# Mutating a nanobody against a YwpF-like protein

The target was a YwpF-like protein from Bacillales: MKTFKLLQLEVQGQDLPLEDGVIINQENSRQSWLLEAFLTEDMNAFLTPLLEEQTVVHARAVISFPDNEPAPFELVVRAIKPIGERVSVLFSGKLVARRQQYAEQLLASLLAEDLSEEQLLTQFKTGMRNRPRL

The starting nanobody, numbered sequentially along its chain, was: QVQLVESGGGLVQAGGSLRLSCAASGRTSDIALMGWFRQAPGKERDIVAAILIRYGTTYYADSVKGRFTISRDNAKNTVYLQMNSLKPEDTAVYYCNAGKEGGGDYGSDDSWGQGTQVTVSS

Computed backbone of the complex, before any changes:
């Protein structure tokens, strides 16, 4: 099991106001991760429905150093613990495929669409930048 | 360096209870997480429960949720696993784990206890 500092977290395109965080690679055969985010309590309106529905969300996390490229995750909210006017939020999930593997999956998805060459190139460039769920 | 000392394992009948303890000593100030893992024969070691030390947020594997409770003694760097409504499938070696805050791209290595046997007879 490896533990890292979580520095920034974006969930479903929304930057969360992260005051503190930790990220844990369980290093198991299921490639499971845990993420804790310490946030203001106003995030409850956004997060409570995700917890109740067990919604799989797309997330991007900056790990260890501020200059690191955000890592993409698929996460589920597991717990929300109130602490005064803050909340500790626990997510579990998986790191999305590495850049090369993602590029291949993205290209395969776009090739299944009826796109012109120009549309394919534009959407591939955008997809590699934004890393939408496939 | 962190040393972990486990206790509380044993033999119990199904439906019974046990309480595991794990005391951490040494360089404990940078522990971010303490937890319990278990390994049954022929299976990989897998997480059972964890507590994130700074805020006390808890995690439970689905197989134990509602039956097991992880808690921490704030004064002693000790975590407990209260195991209720025990089932034969809970039979395993239970390991305490401590994860440290990581500052590098490789993360921080964790520390493990020696393990304590829990056996649940039917």
């Amino acid at each position: 099991m490896k533990t890292f500092k979580l520095l920034q977290l974006e969930v479903q395109g929304q930057d969360l106001p992260l005051e503190d965080g930790v990220i844990i690679n369980q290093e198991n055969s299921r490639q499971s991760w845990l993420l804790e985010a310490f946030l203001t309590e106003d995030m409850n309106a956004f997060l409570t429905p995700l917890l109740e529905e067990q919604t799989v969300v797309h997330a991007r996390a900056v790990i260890s150093f501020p200059d690191n490229e955000p890592a993409p995750f698929e996460l589920v909210v597991r717990a929300i613990k109130p602490i005064g006017e803050r909340v500790s939020v626990l997510f579990s999930g998986k790191l999305v495929a590495r850049r090369q593997q993602y590029a291949e999956q993205l290209l395969a998805s776009l090739l299944a669409e009826d796109l012109s060459e120009e549309q394919l190139l534009t959407q591939f460039k955008t997809g590699m930048r934004n890393r939408p769920r496939l | 360096q962190v040393q972990l000392v486990e206790s509380g394992g044993g033999l119990v009948q199904a439906g019974g209870s046990l309480r595991l303890s794990c005391a951490a000593s040494g360089r404990t100030s940078d522990i971010a997480l303490m937890g319990w893992f278990r390994q049954a024969p022929g299976k990989e070691r897998d997480i059972v429960a964890a507590i994130l030390i700074r805020y006390g947020t808890t995690y439970y594997a689905d197989s134990v949720k509602g039956r097991f409770t992880i808690s921490r003694d704030n004064a002693k760097n000790t975590v407990y696993l209260q195991m209720n409504s025990l089932k034969p499938e809970d039979t395993a070696v239970y390991y305490c784990n401590a994860g440290k805050e990581g500052g590098g791209d490789y993360g921080s290595d964790d520390s493990w206890g020696q393990g304590t046997q829990v056996t649940v007879s039917s």

No binding measurements went into this account; every structure and outcome is a computed prediction.

## The CDR loops and the target's strands

Round 1 combined Y55R and G56E in CDR2 with S108P in CDR3, and predicted binding went up. Y55 had hydrogen-bonded to target D20 and rested against F38, I83 and S88. R55 kept that packing and formed salt bridges with target D20 and E36, a good chemical match for the acidic pair. E56 preserved the backbone hydrogen bond to target K81. P108, lacking an amide hydrogen, lost the backbone bond to target T3, and binder G102 made one instead. No single mutation could be credited, and all three entered the template, the best design so far.

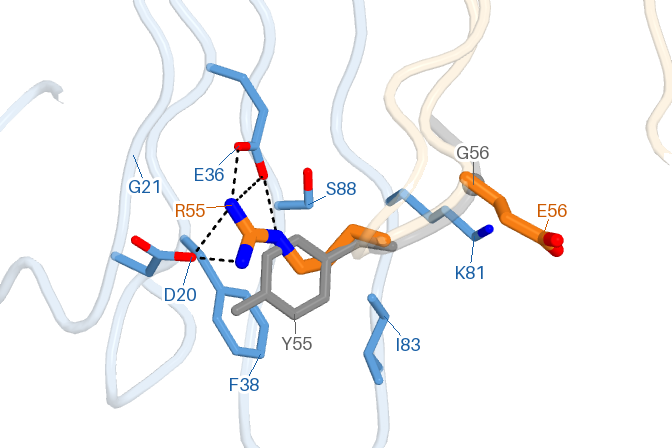
Y55R and G56E near target D20, E36, F38 and K81, with old side chains gray, new ones orange and target residues blue. Dashes in these pictures mark polar contacts in a single prediction; the text follows the consensus of the predictions, so the two can differ.

Round 2 made L33V and M34V in CDR1. All told, this variant was predicted to bind more strongly. V33 touched target M1 and I24 as leucine had, while V34 only grazed M1. Binder N97 and K100 gained hydrogen bonds to target M1 and T3, though binder E44 lost its salt bridge to target R30. The smaller side chains may have let CDR3 settle against the target's N-terminus. Both were kept.

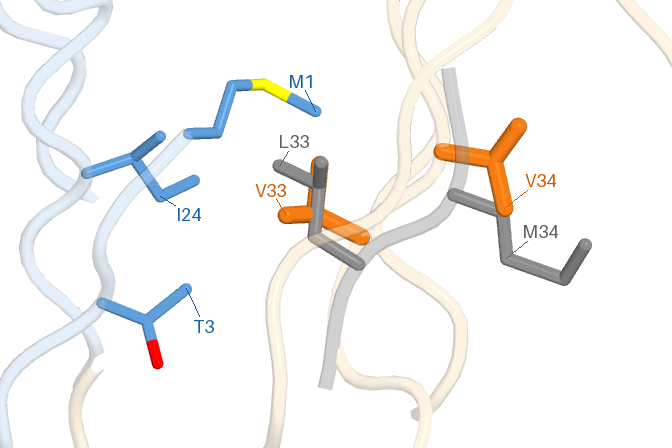
L33V and M34V beside target M1, T3 and I24.

Round 3 tried G99I in CDR3, and the modelled complex weakened sharply. Isoleucine pressed against target M1 and T3, which glycine had only brushed, but binder N97 lost its bond to the M1 backbone, and binder V33 and L52 lost hydrophobic contacts. The branched side chain probably wedged the surfaces apart. It was dropped.

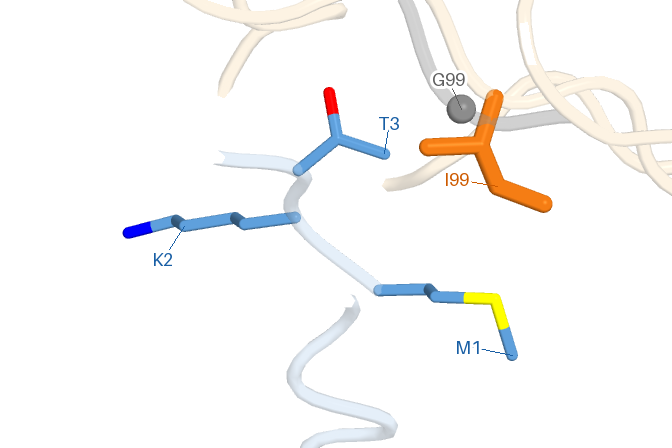
G99I beside target M1, K2 and T3.

## CDR2 and the target's acidic patch

In round 4, T57D within CDR2 disfavored predicted binding. Aspartate retained threonine's hydrogen bond to target S88 but put a negative charge beside target E36, and binder R55 lost contact with S88. Repulsion was the likely cost, so T57 stayed.

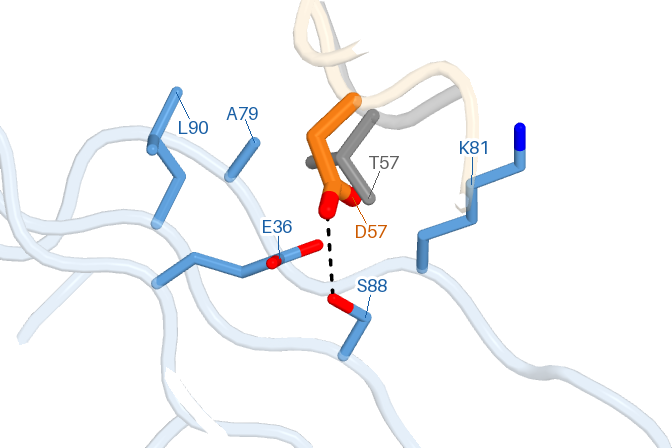
T57D near target E36, S88 and L90.

Upon R55S, K100S and D105L in round 5, the complex was predicted to form less readily. S55 hydrogen-bonded to target E36 but gave up both salt bridges and the packing against target F38 and I83. In CDR3, S100 kept the backbone bond to target T3, and L105 removed a negative charge near target E27 without finding a partner. Shortening residue 55 was the most plausible cause, though it was not isolated. None was retained.

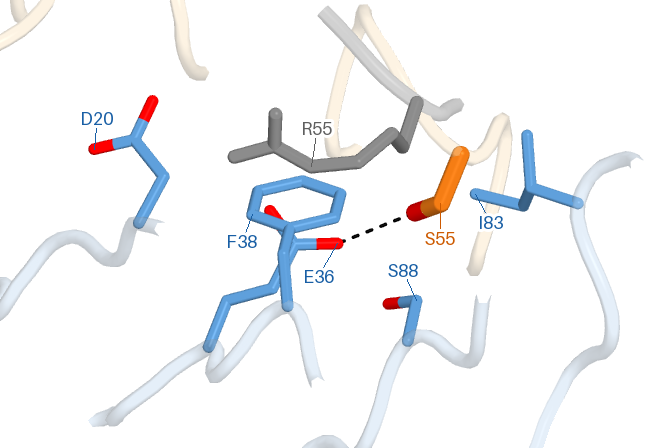
R55S facing target D20, E36, F38, I83 and S88.

## Around the target's N-terminus and central sheet

Round 6 tested G35A in CDR1, and predicted binding stayed about level. The added methyl group turned a glancing contact with target M1 into a firmer one, while binder L52 slipped off target I24. There seemed to be room for alanine but no net benefit, so the template kept glycine.

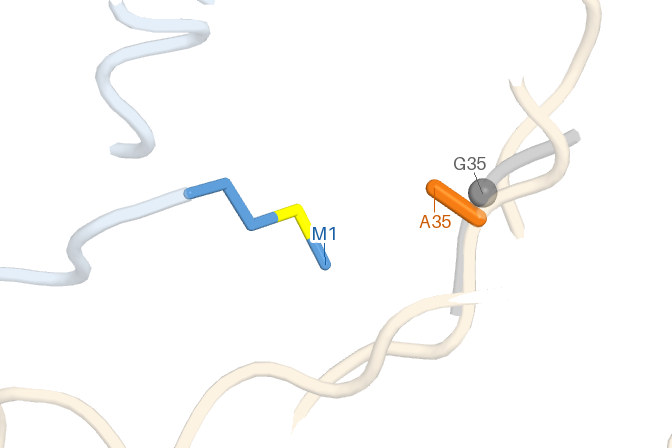
G35A next to target M1.

Round 7 paired Y59H in CDR2 with G102T in CDR3. Overall, the variant was predicted to bind far more weakly. Y59 had lain across target L34, R78 and L90, and the smaller histidine no longer reached R78. T102 hydrogen-bonded to the backbone of target T3, which glycine had been only skimming in the template. Lost ring coverage or a less flexible loop might have outweighed those bonds. Both were discarded.

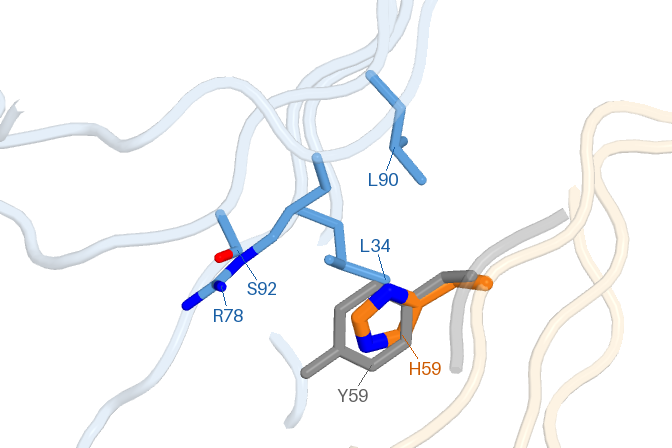
Y59H near target L34, R78, L90 and S92.

Round 8 brought A50V in CDR2 with G103E and G104V in CDR3, which together greatly weakened the modelled complex. V50 made fuller contact with target L34 than alanine had, but E103 only skimmed target K2, T3 and F4, and V104 only grazed F65. Binder D62 also lost its salt bridge to target R78. Replacing consecutive glycines may have strained the loop, or V50 may have crowded the sheet. The template stood.

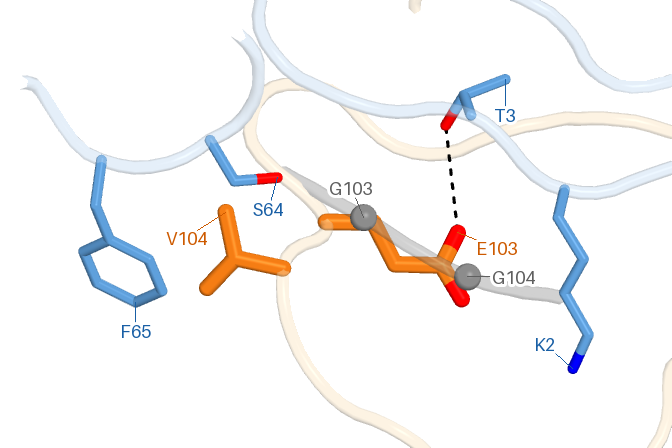
G103E and G104V near target K2, T3, S64 and F65.

In round 9, V34A in CDR1 and G104A in CDR3 had a roughly neutral influence on predicted binding. Residue 34 still only brushed target M1, and residue 104 still had no lasting partner. Binder E44 regained its salt bridge to target R30 without evident benefit. Neither mutation was adopted.

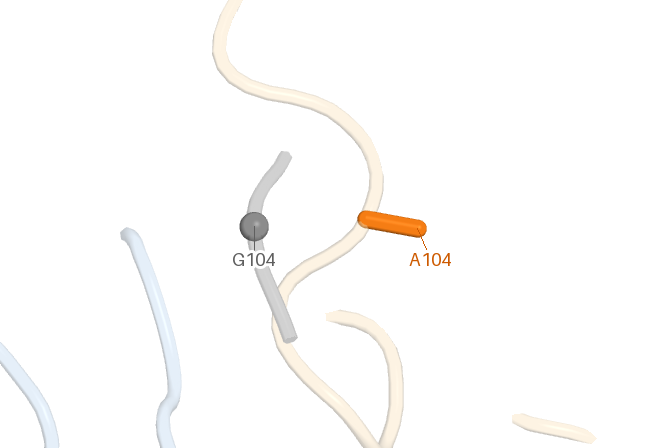
G104A, with the old binder laid onto the new pose and no target residue close enough to draw.

With V33L in CDR1 and G107E in CDR3 in round 10, the complex was predicted to form much less readily. L33 contacted target M1 and I24 just as valine had, and E107 made only a faint new contact with target K2. However, binder N97 lost its bond to M1, and binder L52 left I24. Both contacts had appeared in round 2, which hinted that valine fitted better, although G107E could also have been responsible. Both mutations were set aside.

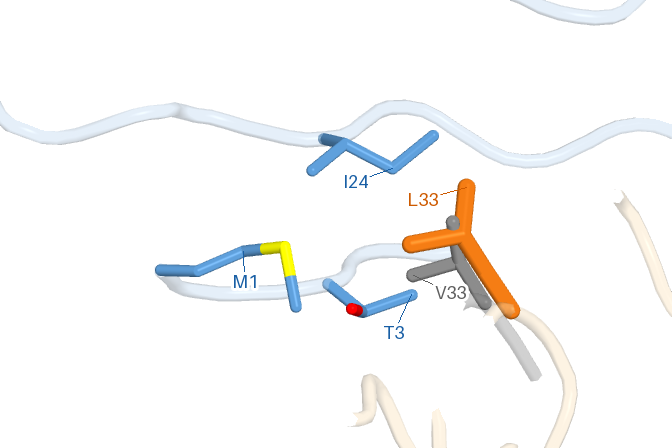
V33L beside target M1, T3 and I24.

Round 11 combined V33I in CDR1 with L52Y and Y59D in CDR2. Predicted binding fell steeply, and the variant could not be placed reliably on the target. In the template, V33 had touched target M1 and I24, L52 had met I24, E36 and L90, and Y59 had covered L34, R78 and L90. Extra bulk at 52 or a charge beside those leucines could have disrupted this largely hydrophobic patch, but there were no trustworthy new contacts to check. Nothing was carried forward.

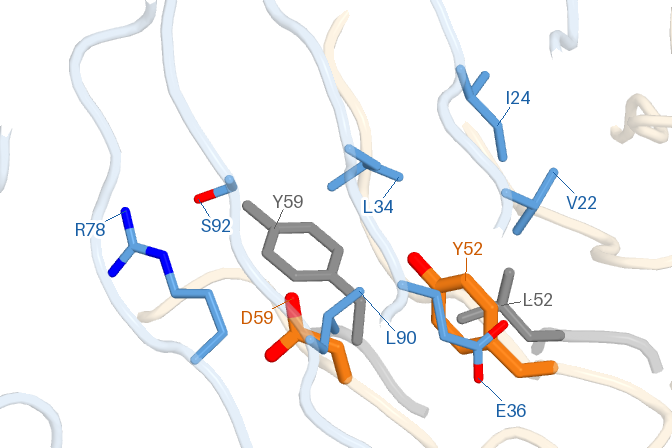
L52Y and Y59D with target I24, L34, E36, R78 and L90.

Round 12 made G99S in CDR3, and the variant was predicted to bind more strongly. Where glycine had made only light contact, serine nestled against target M1 and hydrogen-bonded to the backbones of M1 and T3 and to the T3 side chain. Binder N97 and K100 gave up their bonds there, while binder E44 engaged target N28, S29 and R30. Set against G99I, this suggested a tight site with room for a small polar group. S99 joined the template.

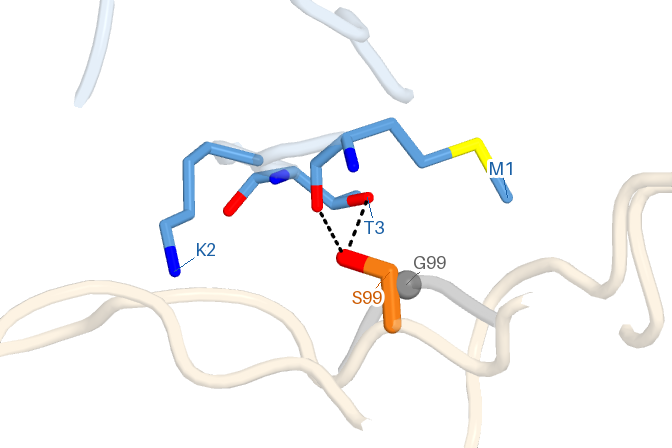
G99S beside target M1, K2 and T3.

## The charged contacts

Round 13 introduced A32F and V34S in CDR1 with R54Q in CDR2, and the modelled complex weakened markedly. F32 reached target T3, K5 and V22, where alanine had only grazed T3, and S34 remained marginal to target M1. Q54 forfeited arginine's salt bridge to target D20. The lost charge pair or crowding by the new ring could explain the drop. All three were dropped.

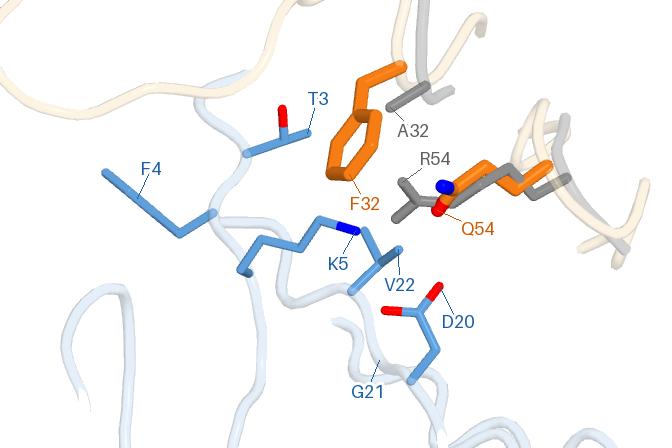
R54Q and A32F near target T3, K5, D20 and V22.

In round 14, reverting R55Y in CDR2 had little effect on predicted binding. Tyrosine traded the salt bridges for a hydrogen bond to target D20 and still covered F38, I83 and S88, while binder T57 bonded to target E36. A large side chain with a polar tip apparently mattered more than charge here, so round 1's gain may have come from its other mutations. R55 stayed.

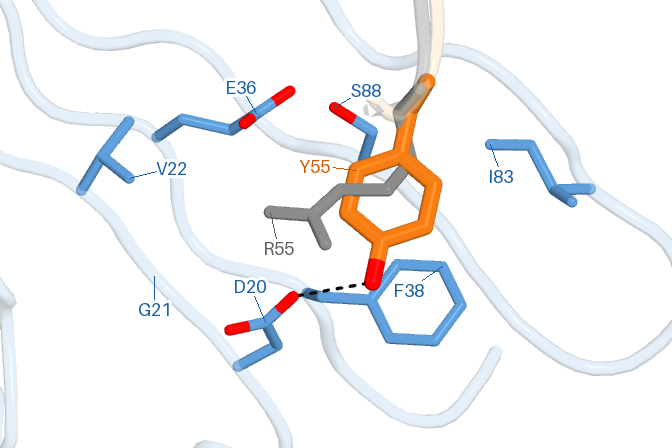
R55Y against target D20, E36, F38, I83 and S88.

Upon R54N and R55D in CDR2 in round 15, the complex was predicted to form far less readily, and no dependable binding geometry emerged. The pair removed both arginines that had bridged to target D20, and would have put a short, acidic side chain near D20 and E36. Repulsion and lost packing were likely causes. The template was unchanged.

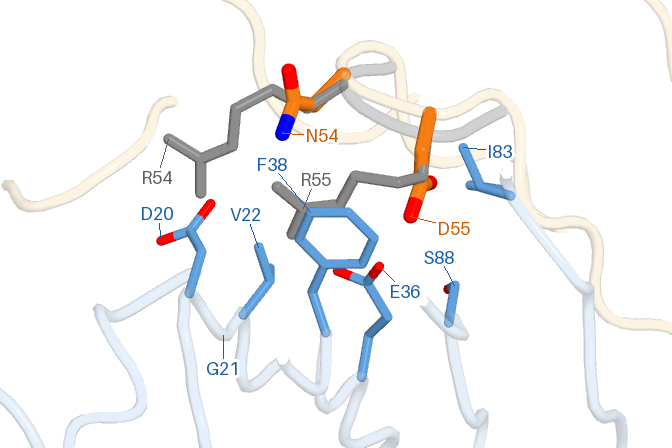
R55D and R54N near target D20, E36 and F38, with the variant laid onto the earlier design's pose.

Round 16 paired A50G in CDR2 with D110Y in CDR3, and predicted binding went down sharply. Residue 50 had no stable target contact either way. D110 had hydrogen-bonded to the backbone of target M1 and formed a salt bridge with K2, whereas Y110 merely leaned on K2. Binder E44 also lost several contacts with the target's N28–R30 loop. The aspartate was probably valuable despite nearby target E27, though A50G could have contributed. Neither was kept.

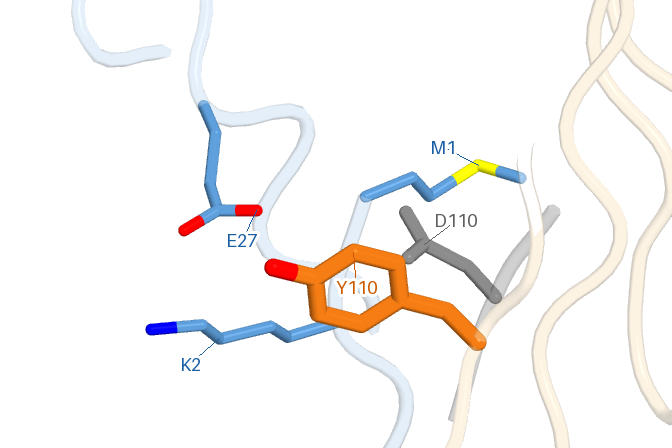
D110Y near target M1, K2 and E27.

## What this target wants from a binder

The best design came from round 12 and carried L33V, M34V, Y55R, G56E, G99S and S108P. It had a confidently modelled interface and was predicted to bind far better than the starting nanobody.

Final sequence: QVQLVESGGGLVQAGGSLRLSCAASGRTSDIAVVGWFRQAPGKERDIVAAILIRRETTYYADSVKGRFTISRDNAKNTVYLQMNSLKPEDTAVYYCNASKEGGGDYGPDDSWGQGTQVTVSS

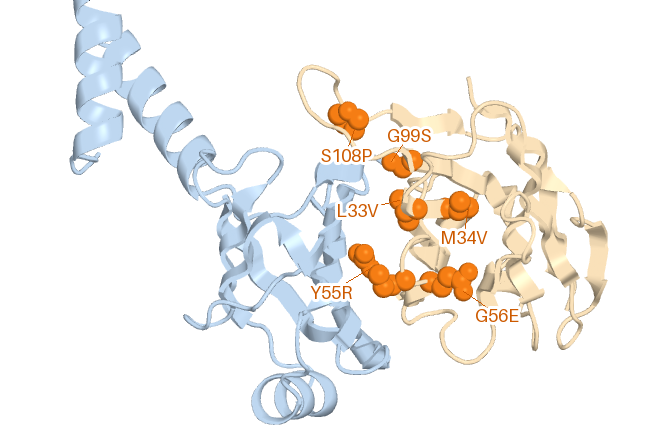
The final complex, with the target pale blue, the binder pale orange and side chains that differ from the start as orange spheres.

At target M1–T3, the predictions favored a small hydrogen-bonding residue at binder position 99 and, less certainly, valine at 33 and aspartate at 110. Around target D20, E36, F38 and I83, they favored arginine or tyrosine at 55 and neutral threonine at 57, probably helped by arginine at 54. Binder L52 and Y59 covered the target's I24, L34 and L90 patch, while framework E44, D46 and D62 paired with target R30 and R78, although none of these was mutated alone.

The predictions argued against bulk at 99, acidic groups facing target D20 or E36, and short side chains at 55. Larger replacements for the CDR3 glycines at 102–104 and 107 appeared only in combinations that fared badly, so they deserve caution. Extra contacts at a mutated position were often of no predicted benefit when neighboring contacts were lost.